Designing a nanobody against RuvA

The target is the Holliday junction branch migration complex subunit RuvA from Candidatus Magasanikbacteria.

Target sequence: MIAFLSGIIKEKEKQALTVIVGGIGYKIFVSNKLLEESKVGQAIEVYTHLQIREDAWELYGFSSRIDLDFFKLLLSVNGVGPKSALHIFNIGTTEEISRAIAEGDIAFLTKISGIGRKTAERMILDLKNKVGVLSGGGSMPARGAAADVVDALVQMGYSLADARSAVQKVGAQKDAGVLLKKTLAVLKT

Starting nanobody, with both chains numbered sequentially: QVQLVESGGGLVQAGGSLRLSCAASGFTISNSYLGWYRQAPGKEREFVAAIDPSGSDTYYADSVKGRFTISRDNAKNTVYLQMNSLKPEDTAVYYCAVQEPRRGGAVLYPAYWGQGTQVTVSS

The two are predicted to dock like this:
């Protein structure tokens, strides 16, 4: 298991970096964003997933543990391989992609090379309840808090569509109570 | 106060050698990537060399490879640049810098700079 690498970038390829660590060159597949930020000679620190295949060992590298954990979550979906899961990071942040999954946004998810409508539907079905746990950035609500607020609004008689739209418009709050209060204010206008 | 102070620059004949030092104060370099950079008059600052926290991995710009050696002494909180076979093209102000990640990023960039030391190589 290789979970993290810290080293110096020796080489850039189309979809990967070679990183020297203790005299060993590791080839690490990375998103286009990370590749574009990288120059030979710079230091880099990445969280890694080791994918073992019959004919290859492949490393996939991410800027944060949250991104790595989301990548592993994507791999759990039938029809989502490591290359497809990596390419998902090219269309948005972990937060944006998690939101698309939570909202059932098939059109957004099918923009990814190798992800058809059937696979996007499977991603939504399998992952909808799980993405809130992994989307925590300090200022964003936990996915559970947003779902709880949507459920509360629906029980109050708001439509599901209006409840989700209002919660999304309000954005990250420190807890579900604050989020509910602000979302109700939006719905009353 | 975080501070980096370069020393050891000067005037030297082509083919000569100099050893630059960069002493850190206000923080400990033992967990940091460090680099040397240089800026000739009228040119952009350019990368020269980098070293990992342990000193085991180094990387050099092509223009200095084989002539320059970066090293560190963590006990003295100091990084060095040994410059051999100097050429007039090596004339520049030399800076050391600590590399750190930007928020949310994996790539390390120079974050703290020294004041620089002048190296002049005469033909």
């Amino acid at each position: 298991m290789i979970a993290f690498l810290s080293g110096i970038i020796k080489e850039k390829e189309k979809q990967a970096l070679t990183v020297i660590v203790g005299g060993i060159g590791y080839k690490i597949f990375v998103s286009n964003k990370l590749l574009e930020e990288s120059k030979v000679g710079q230091a880099i620190e990445v969280y890694t997933h080791l994918q073992i295949r019959e004919d290859a060992w492949e490393l996939y590298g991410f800027s944060s543990r949250i991104d790595l954990d989301f990548f592993k979550l994507l791999l759990s979906v039938n029809g989502v391989g490591p290359k497809s899961a990596l390419h998902i990071f090219n269309i948005g942040t972990t937060e944006e992609i998690s939101r698309a999954i939570a909202e059932g946004d098939i059109a957004f998810l099918t923009k990814i090379s190798g992800i058809g409508r059937k696979t996007a539907e499977r991603m939504i079905l399998d992952l909808k309840n799980k993405v809130g746990v992994l989307s925590g950035g300090g200022s964003m609500p936990a996915r559970g808090a947003a779902a709880d607020v949507v459920d509360a609004l629906v029980q109050m008689g708001y439509s599901l569509a209006d409840a989700r739209s209002a919660v999304q418009k309000v954005g990250a709050q420190k807890d579900a109570g604050v989020l509910l209060k602000k979302t109700l204010a939006v719905l009353k206008t | 106060q975080v501070q980096l102070v370069e020393s050891g620059g000067g005037l030297v004949q082509a083919g000569g050698s100099l050893r630059l030092s960069c002493a850190a104060s206000g923080f400990t370099i033992s967990n940091s990537y460090l680099g040397w950079y240089r800026q000739a008059p009228g040119k952009e600052r350019e990368f020269v060399a980098a070293i990992d926290p342990s000193g085991s991995d180094t990387y050099y710009a092509d223009s200095v490879k084989g002539r320059f050696t970066i090293s560190r002494d963590n006990a003295k909180n100091t990084v060095y640049l040994q410059m051999n076979s100097l050429k007039p093209e090596d004339t520049a102000v030399y800076y050391c810098a600590v590399q750190e990640p930007r928020r949310g990023g994996a790539v390390l960039y120079p974050a703290y700079w020294g004041q620089g030391t002048q190296v002049t190589v005469s033909s």

All structures and binding outcomes here are computational predictions, and none has been measured.

The first candidate carries D57→H in CDR2, and predicted affinity falls sharply. In the parent, D57 lies against target I20 and V21 and hydrogen-bonds to the backbone of G22 and G23. The mutant cannot be placed reliably, perhaps because a bulkier ring cannot meet that loop as the short carboxylate does.

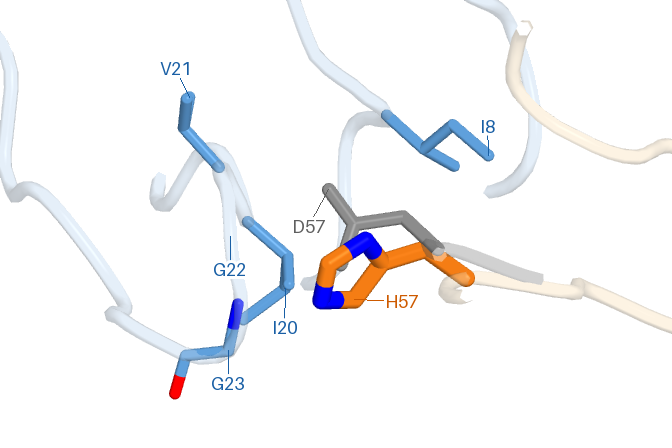
D57→H near target I20, V21, G22 and G23, with the old side chain gray, the new one orange and target residues blue. Dashes in these pictures mark polar contacts in a single prediction; some don't hold up in repeat predictions, and the text doesn't count them.

Y33→N, in CDR1, is predicted to weaken binding greatly. The tyrosine hydrogen-bonds to target S6 and the backbone of S6 and G7, while resting on G7, I8 and A43. No dependable complex emerges with asparagine, which probably lacks both the reach and the broad face needed to cover these strands.

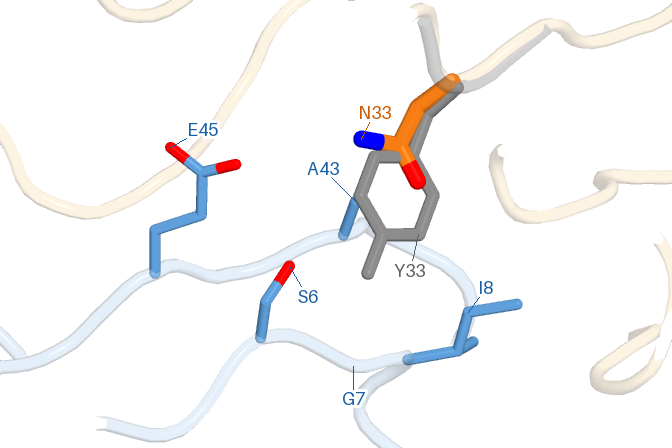
Y33→N overlaid on the parent's pose, near target S6, G7, I8 and A43.

With Y109→W in CDR3, predicted binding is essentially unchanged. A hydrogen bond to the backbone of target E37 gives way to packing against target Q42, apparently an even trade. The parent stays.

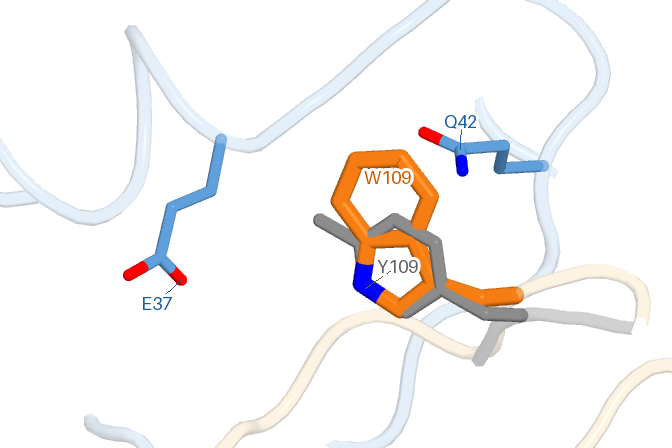
Y109→W with target E37 and Q42.

Q99→I, also in CDR3, is computed to be unfavorable. Glutamine hydrogen-bonds to the backbone of target A43, whereas isoleucine has no polar group to offer and only grazes that residue. The nanobody's framework F47 also loses contact with target G41.

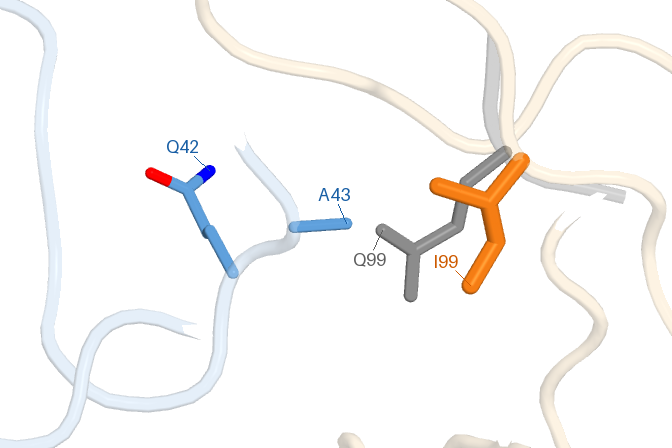
Q99→I with target Q42 and A43.

Predicted affinity drops steeply for Y33→F + A106→N + Y109→G, and the binding mode becomes uncertain. The mutations remove the hydroxyl of Y33, strip away the side chain that reaches target E37, and put a polar group where CDR3's A106 nestles against target L34, I44 and S63. Any of them could be responsible.

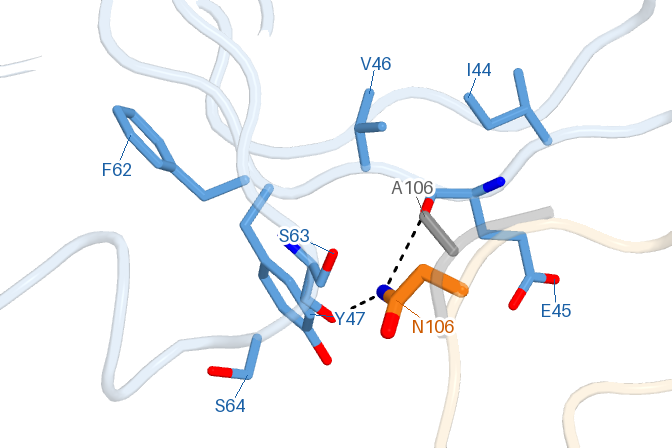
A106→N near target I44, E45 and S63.

The CDR3 pair G105→R + A106→Y is predicted to be strongly unfavorable. In the parent, G105 just brushes target S63, and A106 makes a backbone-to-backbone hydrogen bond with target E45. No convincing pose remains, and I suspect that two large side chains cannot fit where the loop runs so close to the target.

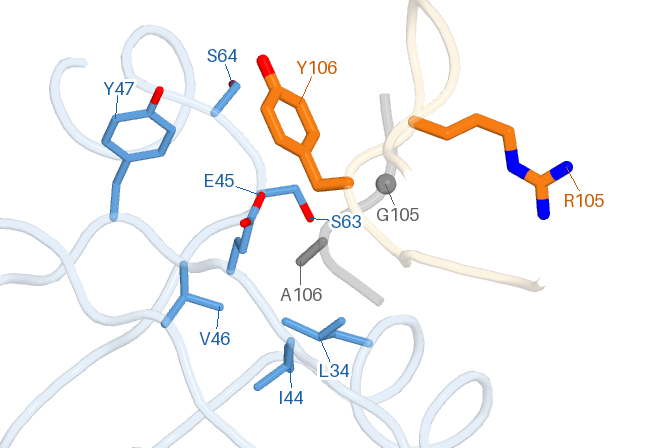
G105→R + A106→Y overlaid on the parent's pose, near target L34, I44, E45 and S63.

D52→E in CDR2 reduces predicted binding. The aspartate has only a marginal contact with target I8, and the longer glutamate makes no lasting one, while nanobody G104 gains a backbone hydrogen bond to target S63. These small changes do not explain the loss.

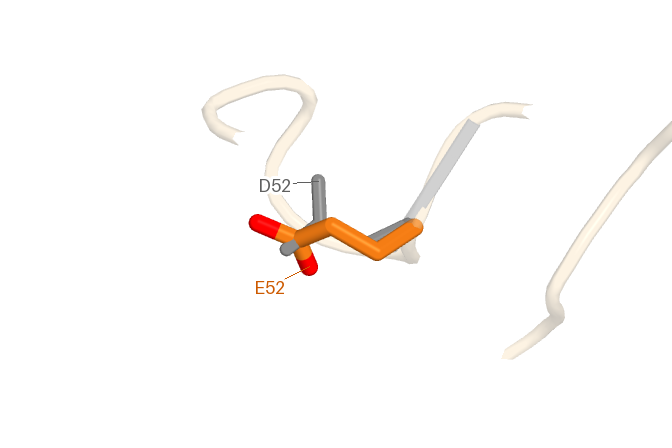
D52→E with the parent overlaid on the new pose and no target residue close enough to draw.

For D57→G + Q99→E + A106→Q, predicted affinity falls a long way, with no trustworthy complex. Glycine gives up the grip of D57 on the target's G22–G23 loop, glutamate lacks the amide that can donate a hydrogen bond to the backbone of target A43, and glutamine may crowd the space A106 occupies. Their effects cannot be separated.

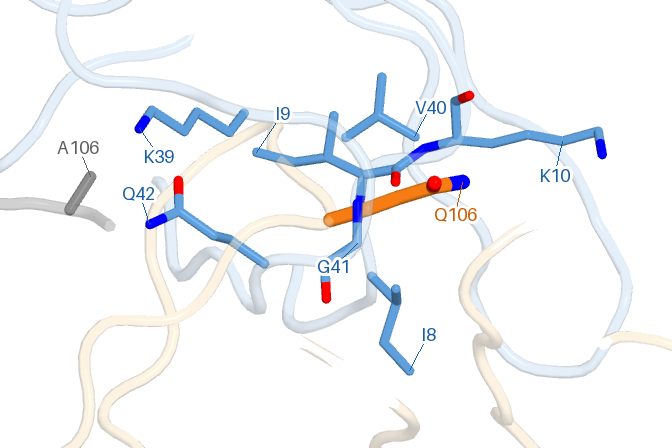
A106→Q overlaid on the parent's pose, with target I8, K10, V40, G41 and Q42.

Y59→F + L108→R + Y109→S is predicted to weaken binding. In CDR2, F59 keeps the tyrosine's packing on target I8, V40 and G41 and adds K10. In CDR3, R108 retains the backbone pairing with target A43 but trades leucine's packing on I44 and E45 for a salt bridge to E45. S109 bonds to target Q42 instead of E37, and nanobody Q99 gains a bond to the backbone of target G41. However, nanobody Y33 loses its bonds to the target backbone and A106 leaves target L34, so the new polar contacts seem not to repay the losses.

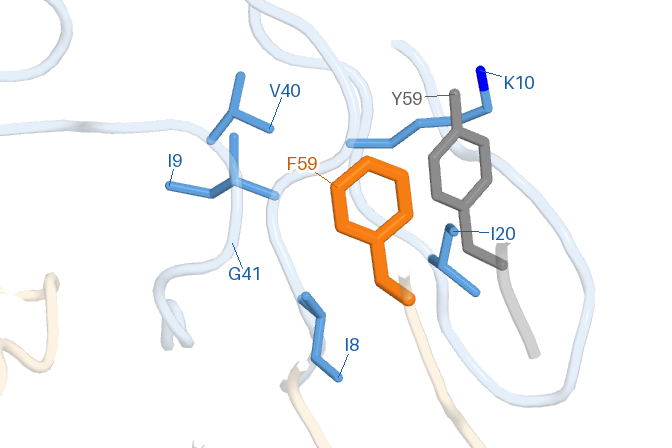
Y59→F near target I8, K10, V40 and G41.

With Y109→Q alone, predicted affinity rises. The glutamine hydrogen-bonds to target Q42 in place of the E37 backbone, while nanobody Q99 gains packing on Q42 and a bond to the backbone of target G41. The amide plausibly helps settle CDR3 along this strand without costing contacts elsewhere. This candidate becomes the parent.

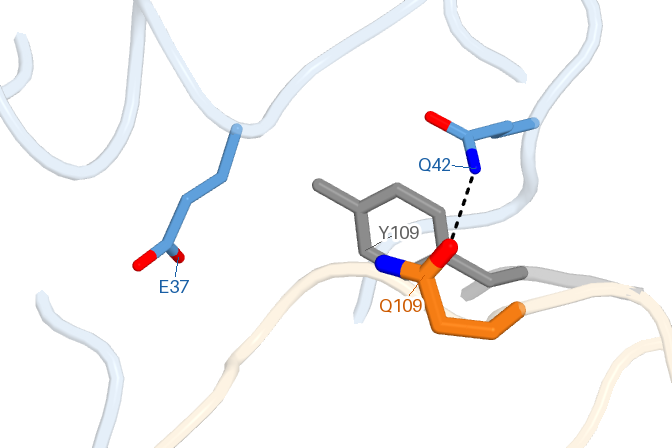
Y109→Q with the earlier nanobody overlaid on the new pose, beside target E37 and Q42.

R103→K + Q109→G, both in CDR3, greatly reduces predicted binding. In this parent, R103 forms a salt bridge with target D148, but lysine holds no stable contact despite having the same charge. Glycine meanwhile gives up the hydrogen bond to target Q42. Either loss may matter.

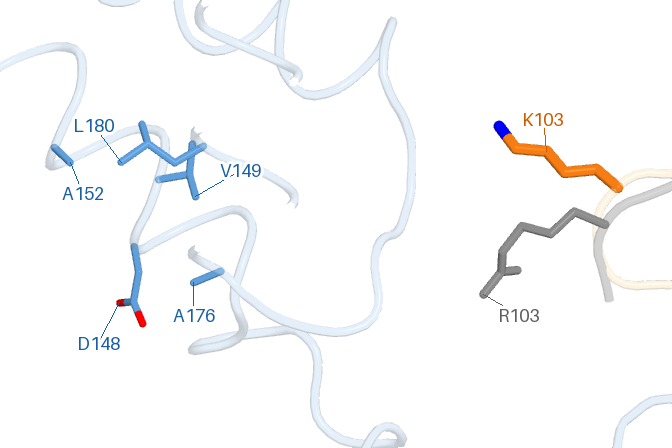
R103→K near target D148, V149 and A152.

L108→P is computed to be highly unfavorable. The leucine's backbone hydrogen-bonds to target Q42 and A43, and its side chain lies over A43, I44 and E45. Proline has no backbone NH and restricts the chain's shape, which would disrupt this strand-like pairing and may be why no reliable pose is found.

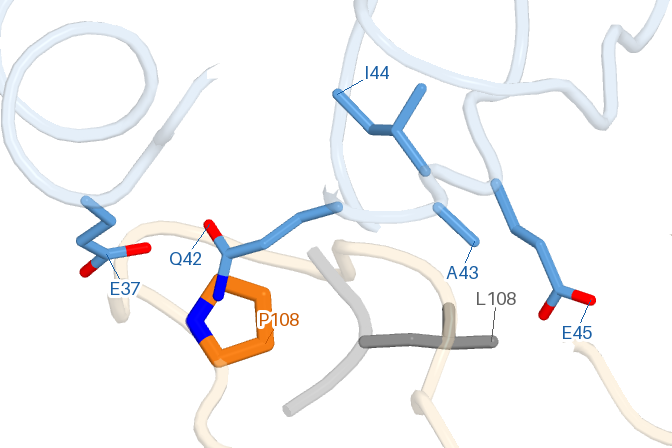
L108→P overlaid on the parent's pose, along target Q42, A43, I44 and E45.

L108→Y leaves predicted affinity about where it was. Tyrosine preserves the backbone bonds and adds a hydrogen bond to target E45, but packing on target I44 is lost, as is the contact of nanobody A106 with target L34. Gains and losses appear to cancel, and the parent keeps its leucine.

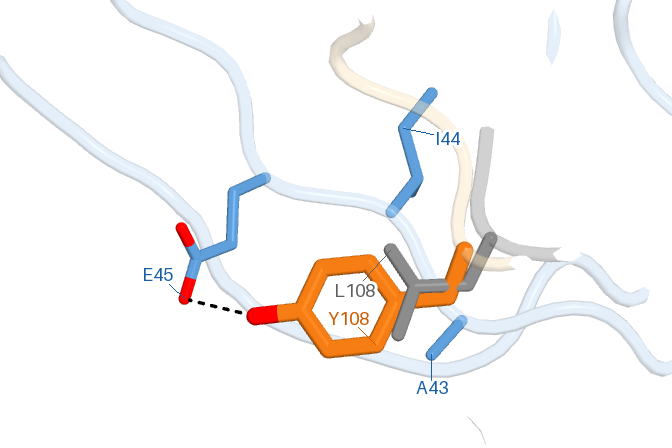
L108→Y with target A43, I44 and E45.

P101→R + A106→G, both in CDR3, is predicted to strengthen binding. Proline scarcely reaches target E45, whereas arginine lies against it and forms a salt bridge. G106 sheds alanine's packing but keeps the backbone bond to E45, and nanobody G104 gains a backbone bond to target Y47. Charge pairing and a more pliable loop may both contribute, and the two mutations pass together into the new parent.

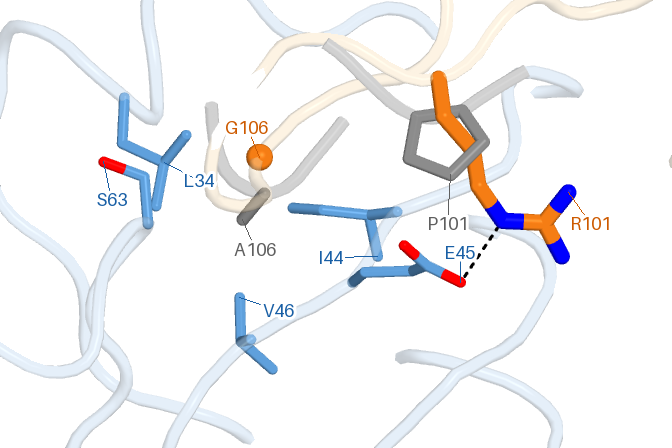
P101→R + A106→G near target L34, I44, E45 and S63.

Predicted binding is reduced by L108→Y + Q109→I. Y108 again bonds to target E45, but the backbone bond from position 108 to target Q42 disappears, and isoleucine cannot replace glutamine's hydrogen bond to Q42. Nanobody R101 also loses its packing on E45, and G104 its bond to target Y47. Since L108→Y was neutral on the previous parent, Q109→I is the likelier cause, though it is not tested alone.

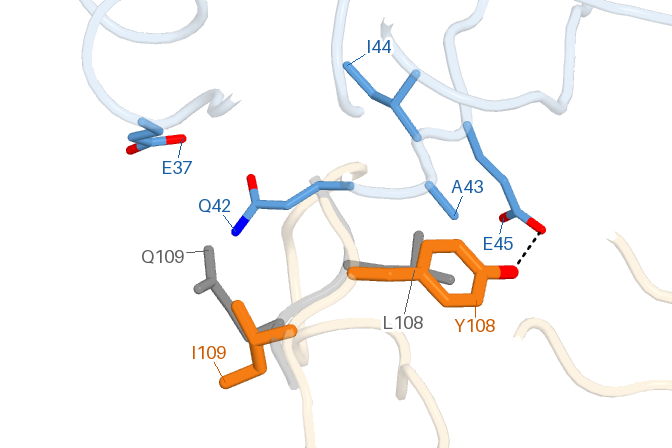
L108→Y + Q109→I with target E37, Q42, A43, I44 and E45.

With L34→M + Y59→V + L108→Y, predicted binding is improved. The nanobody's residue 34, in CDR1, makes no sustained target contact before or after. V59 gives up target V40, G41 and a bond to the K10 backbone, packing instead along I8, I9 and K10. Nanobody F47, A50 and D57 gain packing on target V40, G41 and I20 respectively, as though the smaller valine lets this face settle closer. Y108 keeps all of leucine's contacts and adds the bond to target E45. Nanobody Y33 loses its bonds to the target backbone and G104 its bond to target Y47, evidently at a tolerable cost. No one mutation can take the credit, and all three are carried forward.

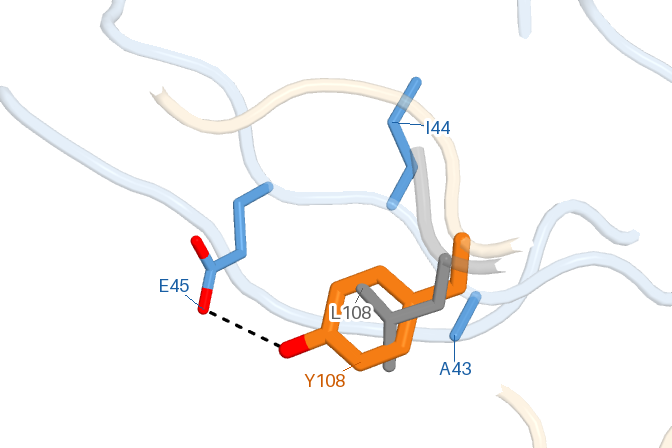
L108→Y with the earlier nanobody overlaid on the new pose, beside target A43, I44 and E45.

Y108→P sends predicted affinity sharply down. The backbone bonds to target Q42 and A43 and the hydrogen bond to E45 all vanish, leaving only packing on A43, and the nanobody shifts on the target. As with L108→P, the likely cause is a backbone that can no longer pair with the strand.

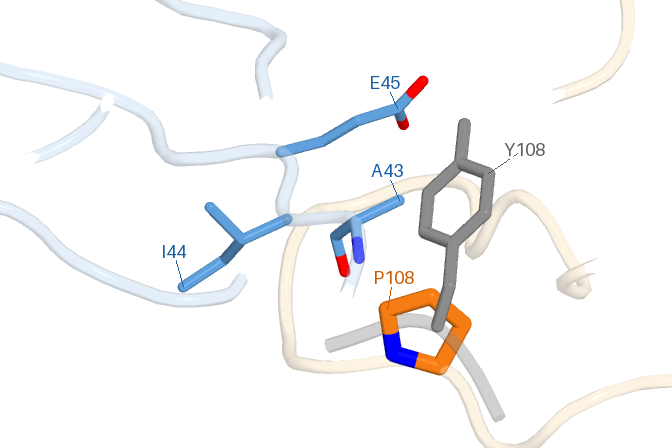
Y108→P with target A43, I44 and E45.

D52→W + Q99→T + G106→Y is predicted to weaken binding severely, and the complex is no longer well defined. Tryptophan adds bulk near target I8, threonine is probably too short for glutamine's bonds to the backbone of target G41 and A43, and tyrosine may crowd the close approach of G106 to target E45. The loss cannot be assigned to one of them.

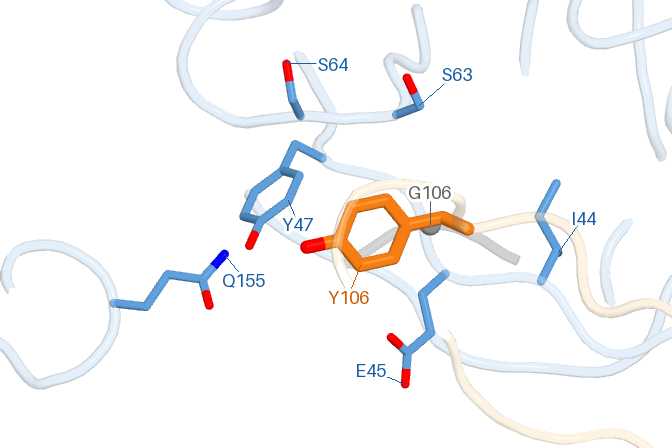
G106→Y near target I44, E45, Y47 and S63.

The best design therefore carries L34→M + Y59→V + P101→R + A106→G + L108→Y + Y109→Q. Its interface is confidently modelled, and its predicted binding is far better than that of the starting nanobody.

Final sequence: QVQLVESGGGLVQAGGSLRLSCAASGFTISNSYMGWYRQAPGKEREFVAAIDPSGSDTVYADSVKGRFTISRDNAKNTVYLQMNSLKPEDTAVYYCAVQERRRGGGVYQPAYWGQGTQVTVSS

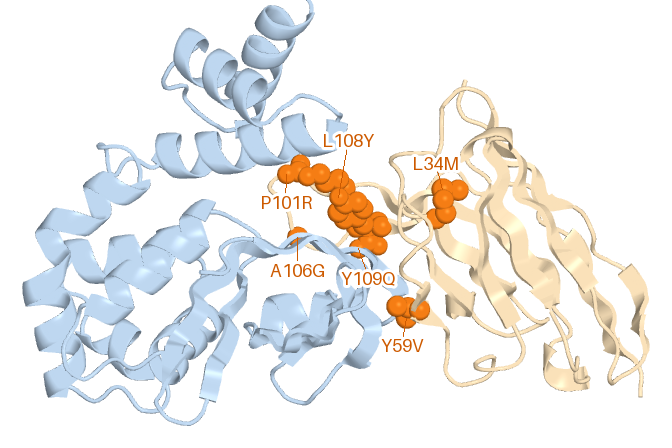
The final complex, with the target pale blue, the nanobody pale orange and side chains that differ from the start as orange spheres.

The predictions favor a binder whose CDR3 runs along the target's G41–E45 strand. Nanobody positions 106 and 108 pair with it through their backbones, with V107 packing on target S38, Q42 and I44 between them. Glycine or alanine suits 106, leucine or tyrosine suits 108, and arginine at 101 offers a charge partner for target E45. Glutamine is favored at 99, where it bonds to the target backbone, and at 109, although the latter's bond to target Q42 is not among the final model's main contacts.

On the neighboring surface, the predictions favor tyrosine at nanobody position 33 over target S6–I8 and aspartate at 57 against the target's G22–G23 loop. A compact valine at 59, alongside F47 and A50, fits the largely nonpolar patch around target I8, V40 and G41. The mutations to avoid are proline at 108, asparagine at 33, histidine at 57, isoleucine at 99 and glutamate at 52. Anything larger than alanine at 106 also looks risky, though such residues appear only in combination with other mutations.